Researcher: The target is 4a-hydroxytetrahydrobiopterin dehydratase from Gammaproteobacteria, possibly one domain of it, and the binder is a nanobody, numbered sequentially along its chain.

Target: MLVKKFTFDDYETALAFTNAVAELAEAEGHHPKLILEWGLVYVSWWTHKINGLHKNDFICAAKTDLLYQS

Starting nanobody: DVQLVESGGGSVQAGGSLRLSCAASGKLRGIYSMGWFRQAPGKEREGVAAGVRRLDTTYYADSVKGRFTVSLDNAENTVYLQMNSLKPEDTALYYCAAWRGLNFEYRGRGSFFYWGQGTQVTVSS

Computed backbone of the complex, before any changes:
């Protein structure tokens, strides 16, 4: 799994990021595990079929990082 | 807060082109998309085109696909709409918007949308 922790000033901004990543996932046809906590979002990418990592996991992780930098 | 200032509207004959600009200022952290909506008299406001900040992802309404191009300048926090092959049916008040989602179809999330004042585009036959 590609797991990354993202931090925010409050719950509302963490929620907005969570929703943005979910929308990215739908557009890419590839879906992460998302954990939302107050001021924190954990995003985990992996490919269940191969019990590991596929190219799409790295692409989605990179796009997630770019969204966070917004 | 986020402030949006549109420019570039006007009148043009069918087949012509216009370029809209919208500069954003203020607190943009957590704003993932910028784009354009329009409203013609007697019609509901509709999404036209949107881009995701820092990504290459763009979205277009079917009615403008192939004719309109949205682009973002991330350094200047400015979104553009290049409108080519304009038709009278494109006549509307065009609004710049900035929001926390990625898709312009999520317009029902009003508390997370910022809107400009609008700029009129009029296409005569």
């Amino acid at each position: 799994m590609l797991v990354k922790k993202f931090t925010f000033d409050d719950y509302e901004t963490a929620l907005a990021f969570t929703n943005a990543v979910a929308e990215l996932a739908e557009a890419e046809g590839h879906h992460p595990k998302l954990i939302l906590e107050w001021g924190l979002v954990y995003v985990s990418w992996w490919t269940h079929k191969i019990n590991g990592l596929h190219k799409n996991d790295f692409i989605c992780a990179a796009k997630t990082d770019l969204l966070y930098q917004s | 807060d986020v402030q949006l200032v549109e420019s570039g509207g006007g009148s043009v004959q069918a087949g012509g082109s216009l370029r809209l600009s919208c500069a954003a200022s203020g607190k943009l952290r957590g704003i993932y998309s910028m784009g354009w909506f329009r409203q013609a008299p007697g019609k509901e406001r509709e999404g036209v085109a949107a881009g995701v900040r820092r990504l290459d992802t763009t979205y277009y309404a079917d009615s403008v696909k192939g004719r309109f191009t949205v682009s973002l300048d991330n350094a200047e926090n400015t979104v553009y709409l290049q409108m080519n092959s304009l038709k009278p049916e494109d006549t509307a008040l065009y609004y710049c918007a900035a929001w926390r989602g990625l898709n312009f179809e999520y317009r029902g999330r009003g508390s997370f949308f910022y809107w400009g004042q609008g700029t009129q585009v009029t296409v005569s036959s």

Where do they meet?

Modeller: Mostly on the target's helical stretches Glu12 to Glu28 and Lys63 to Tyr68, plus its terminal Ser70. All structures, and all verdicts on binding, are computed rather than measured. Each step is compared with the reference, the best design so far.

Researcher: Would the nanobody substitutions Tyr32 to Ala, Gly101 to Tyr and Arg109 to Ser be expected to raise or lower binding?

Modeller: Lower it sharply, with no reliable pose predicted. Tyr32, in CDR1, lies against the target's Phe17, Ala20, Leu67 and Ser70. Losing that ring may be costly, as may crowding position 101, but the effects cannot be separated.

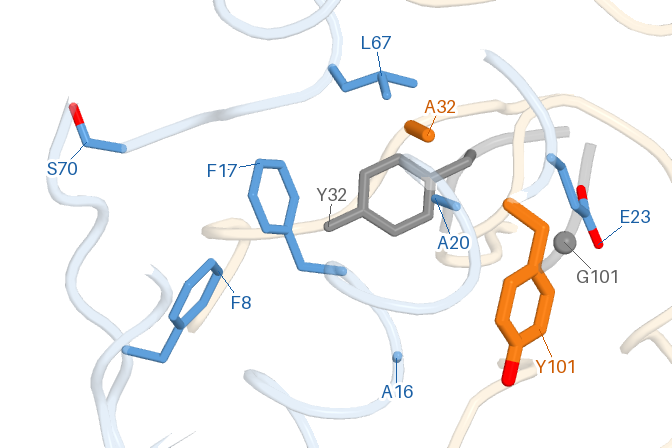
Tyr32 to Ala and Gly101 to Tyr near the target's Phe17, Ala20, Glu23 and Leu67, with old side chains gray, new ones orange and target residues blue. Each close-up shows one of several predicted models, with close polar atoms joined by dashes; the text follows the consensus of the predictions, so the two can differ.

Researcher: Does Gly108 to Tyr hurt binding?

Modeller: No, predicted binding is essentially unchanged. This CDR3 position goes from no lasting contact to meeting the target's Leu15 and Asn19, without evident benefit. The reference stays.

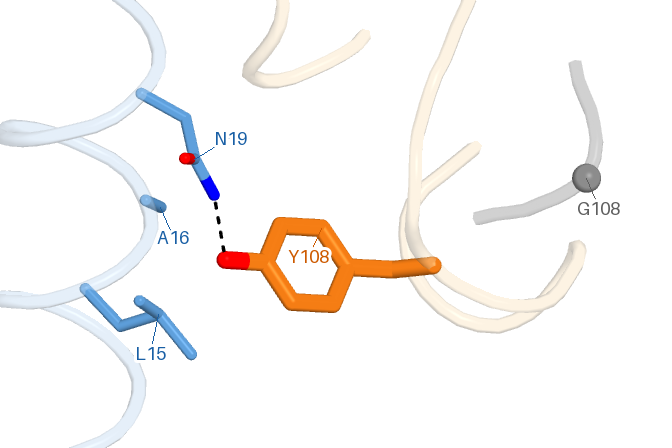
Gly108 to Tyr by the target's Leu15 and Asn19, with the old binder overlaid on the new pose.

Researcher: Are Leu28 to Trp, Thr57 to Ile and Gly110 to Ser likely to make it stickier?

Modeller: Yes, likely stickier, and this becomes the reference. Only Ile57 reaches the target, newly grazing its Leu24. The binder's Arg53 and Arg100 also settle against target Ser70 and Glu12, respectively, so the benefit may be indirect.

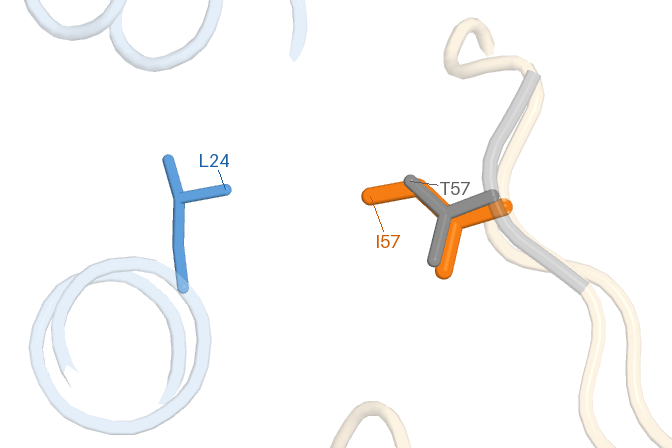
Thr57 to Ile beside the target's Leu24.

Researcher: With Ile31 to Ala, Tyr32 to Asn and Arg100 to Pro, it binds about equally. True or false?

Modeller: False; predicted binding is far worse, without a trustworthy pose. Asparagine cannot match Tyr32's broad nonpolar surface, and proline cannot make Arg100's salt bridge to target Glu12. Either could matter, while Ile31 only brushes target Ser70.

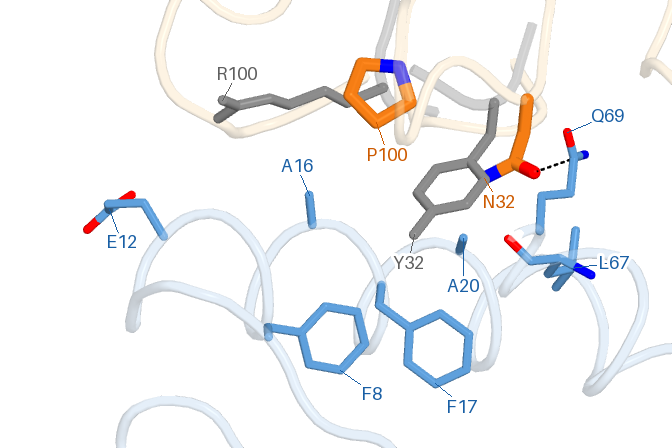
Tyr32 to Asn and Arg100 to Pro near the target's Glu12, Ala16, Phe17 and Leu67.

Researcher: Do Arg29 to Lys, Arg54 to Val and Tyr106 to Arg make it stick better?

Modeller: No, they worsen modelled binding. Position 29 trades a salt bridge with target Asp9 for contact with Phe8 and a hydrogen bond to Tyr68's backbone. Val54 swaps the target's Gln69 for Leu67, and position 106 stays clear. The culprit is uncertain.

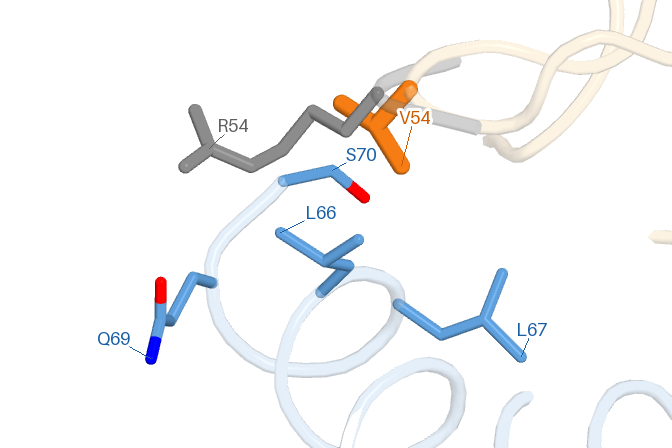
Arg54 to Val by the target's Leu66, Leu67, Gln69 and Ser70.

Researcher: Can Arg54 to Ser alone out-bind the reference?

Modeller: Yes, it is predicted to, and is carried forward. In CDR2, arginine spreads over the target's Leu66, Gln69 and Ser70. Serine keeps only Leu66 but hydrogen-bonds to its backbone, suggesting that a short polar group suits this helix end.

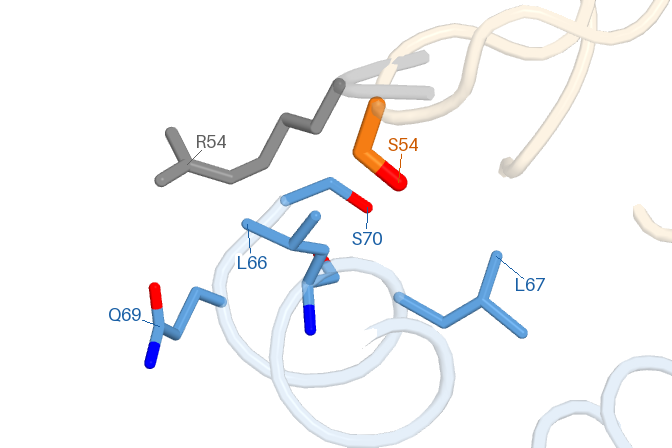
Arg54 to Ser by the target's Leu66, Gln69 and Ser70.

Researcher: On this reference, would Gly108 to Tyr raise or lower binding?

Modeller: Lower it, most likely. Where glycine makes no contact, the ring now merely skims the target's Asn19 and Glu23. Its fit seems to depend on the rest of the binder.

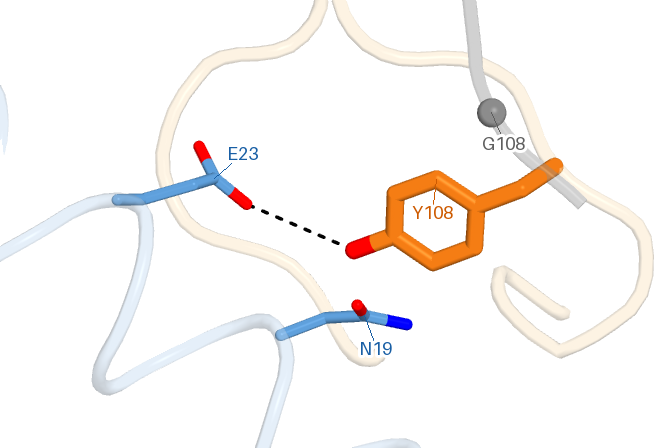
Gly108 to Tyr near the target's Asn19 and Glu23.

Researcher: Do Arg53 to Gly, Ile57 to Val and Gly101 to Ser hurt?

Modeller: Yes, predicted binding falls steeply. Ser101 gains a hydrogen bond to target Glu23, but positions 53 and 57 let go of target Ser70 and Leu24. The binder also loses Ser54's hydrogen bond and Arg29's salt bridge to target Asp10. One new bond apparently cannot compensate.

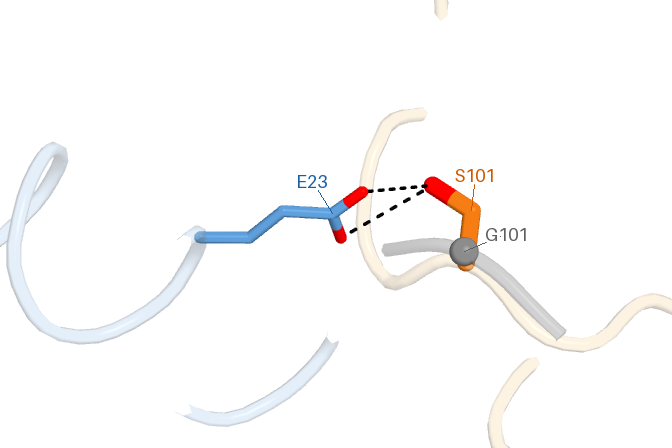
Gly101 to Ser beside the target's Glu23.

Researcher: Are Leu55 to Phe, Asn103 to Ser and Tyr106 to Arg likely to make it stickier?

Modeller: No, likely less sticky. Phe55 meets the same target residues as leucine, Lys63, Leu66 and Leu67. Ser103 keeps the backbone hydrogen bond to target Glu23 and adds another, while position 106 loses its light touch there. Arg29's salt bridge goes too, but no single cause stands out.

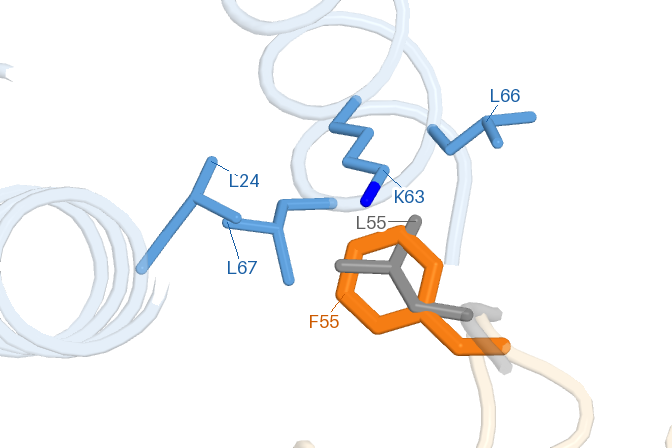
Leu55 to Phe by the target's Lys63, Leu66 and Leu67.

Researcher: Trp28 back to Leu, Ile31 to Val and Gly108 to Tyr leave binding about equal. True or false?

Modeller: False; the variant is predicted to bind better and becomes the reference. Tyr108 rests against target Asn19, Leu28 brushes target Ser70, and Val31 stays clear. The binder's Gly30 gains a backbone-to-backbone hydrogen bond with Ser70, though Arg29's salt bridge is lost. The credit belongs to the combination.

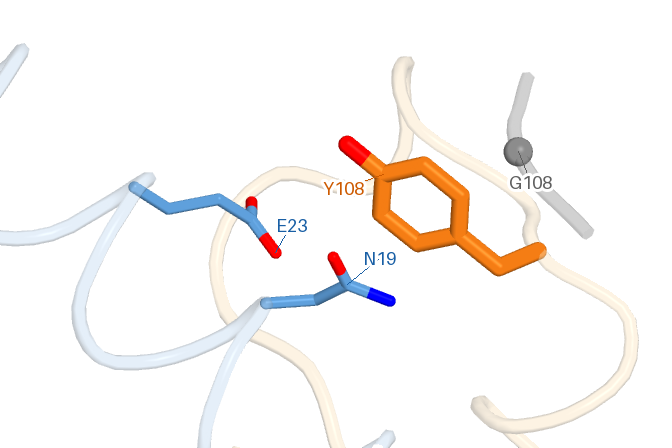
Gly108 to Tyr near the target's Asn19 and Glu23.

Researcher: Does Gly101 to Ile improve binding?

Modeller: No, it makes modelled binding far worse. Glycine just grazes target Glu23; isoleucine also brushes Ala16, Asn19 and Ala20, and the binder's Tyr106 comes off Glu23. Despite new contacts further along CDR3, I infer that the loop needs glycine's small size or flexibility here.

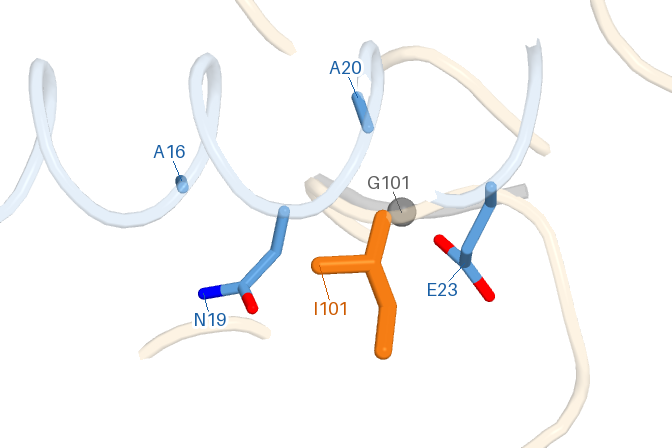
Gly101 to Ile by the target's Ala16, Asn19, Ala20 and Glu23.

Researcher: Can Arg29 to Lys alone out-bind the reference?

Modeller: No, it is predicted to fall short. Arginine lightly touches the target's Tyr68 and Ser70, whereas lysine hydrogen-bonds to Tyr68's backbone. Those contacts do not explain the drop.

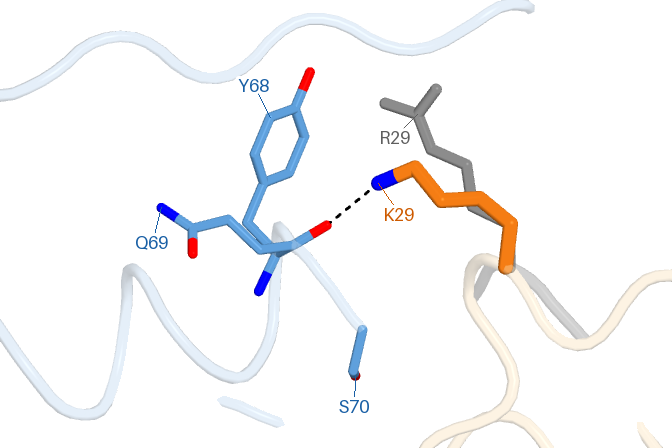
Arg29 to Lys near the target's Tyr68 and Ser70.

Researcher: Would Tyr106 to Gln raise or lower binding?

Modeller: Lower it, most likely. The ring lies against target Glu23, and glutamine makes no lasting contact. That lost surface plausibly contributes.

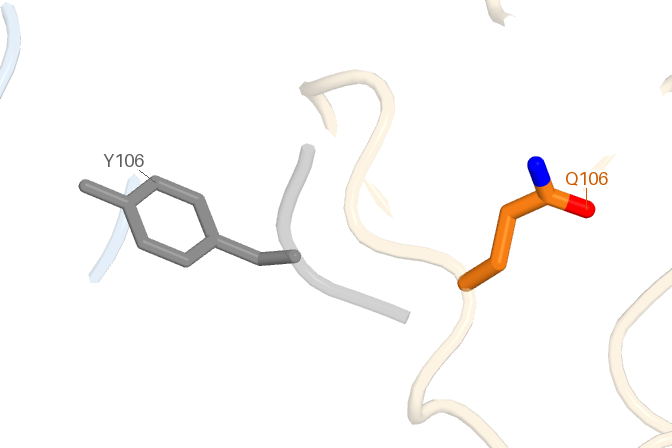
Tyr106 to Gln, with the old binder overlaid on the new pose and no target residue close enough to draw.

Researcher: Do Leu28 to Ser, Gly30 to Tyr and Leu102 to His hurt?

Modeller: Yes, severely in the prediction, which finds no dependable pose. Leu102 normally covers the target's Ala20, Glu23 and Leu24, a largely nonpolar patch that histidine may suit poorly. The other two substitutions could also disturb CDR1's hold on target Ser70.

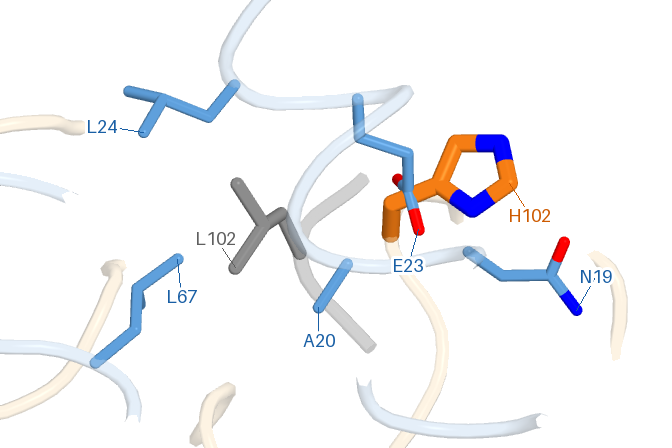
Leu102 to His by the target's Ala20, Glu23 and Leu24, with the variant overlaid on the earlier pose.

Researcher: Are Arg29 to Lys, Gly30 to Asn and Tyr106 to Arg likely to make it stickier?

Modeller: No, likely unchanged, so the reference stays. Lys29 forms a salt bridge with target Asp9, and Asn30 leaves target Ser70 for Thr13, while position 106 loses target Glu23. Gains and losses may cancel.

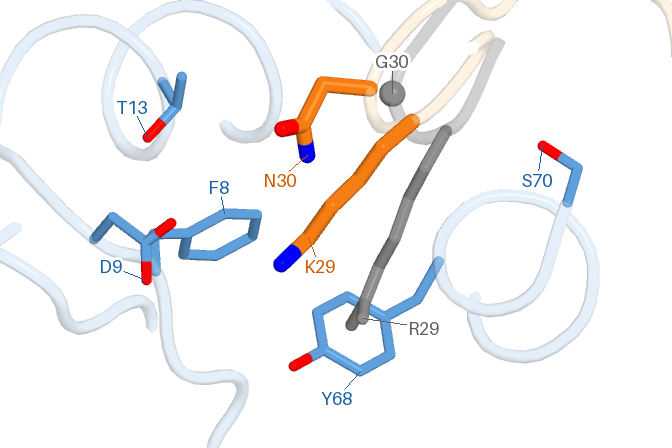
Arg29 to Lys and Gly30 to Asn near the target's Asp9, Thr13, Tyr68 and Ser70.

Researcher: Gly30 to Asn, Glu105 to Arg and Tyr106 to Arg give about equal binding. True or false?

Modeller: True, about equal as modelled, and none is kept. Asn30 again exchanges target Ser70 for Thr13, position 106 loses target Glu23, and position 105 stays clear. Asn30 may offset the lost ring, but it is never tried alone.

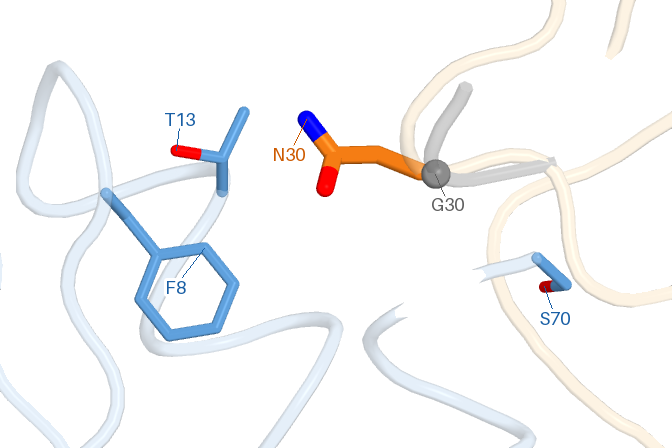
Gly30 to Asn near the target's Thr13 and Ser70.

Researcher: Which design is best overall?

Modeller: The one carrying Ile31 to Val, Arg54 to Ser, Thr57 to Ile, Gly108 to Tyr and Gly110 to Ser. It is predicted to bind far better than the start, with a confidently modelled interface.

Final nanobody: DVQLVESGGGSVQAGGSLRLSCAASGKLRGVYSMGWFRQAPGKEREGVAAGVRSLDITYYADSVKGRFTVSLDNAENTVYLQMNSLKPEDTALYYCAAWRGLNFEYRYRSSFFYWGQGTQVTVSS

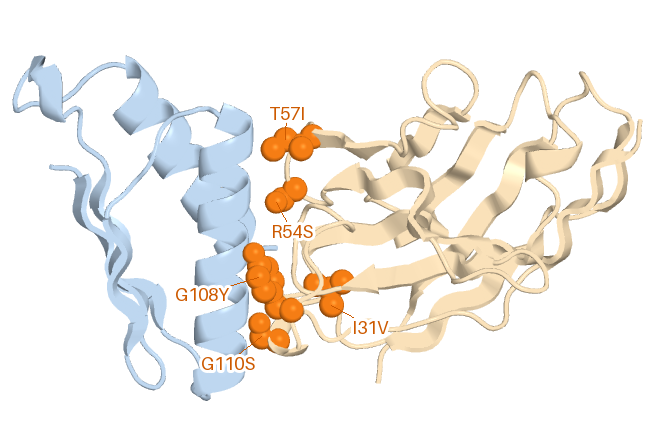
The final complex, target pale blue and binder pale orange, with side chains that differ from the start as orange spheres.

Researcher: What does this target want from a binder?

Modeller: The predictions favor nonpolar cover on its helices: the binder's Tyr32 over Phe17, Ala20 and Leu67, Leu55 against Lys63, Leu66 and Leu67, and Leu102 over Ala20 and Leu24. Arg100 and Ser110 border target Ala16. These assignments rest on contacts and combined substitutions.

Hydrogen bonds frame that patch, from binder Ser54 to target Leu66's backbone, from the backbones of binder residues 102 and 103 to target Glu23, and from binder Gly30 to target Ser70, though that last seems replaceable.

Single substitutions favor small, polar serine at 54, glycine at 101, arginine over lysine at 29 and tyrosine over glutamine at 106, while Tyr108's value depends on context. The predictions argue against bulk at 101, against stripping the nonpolar core, and against assuming that an extra contact means tighter binding.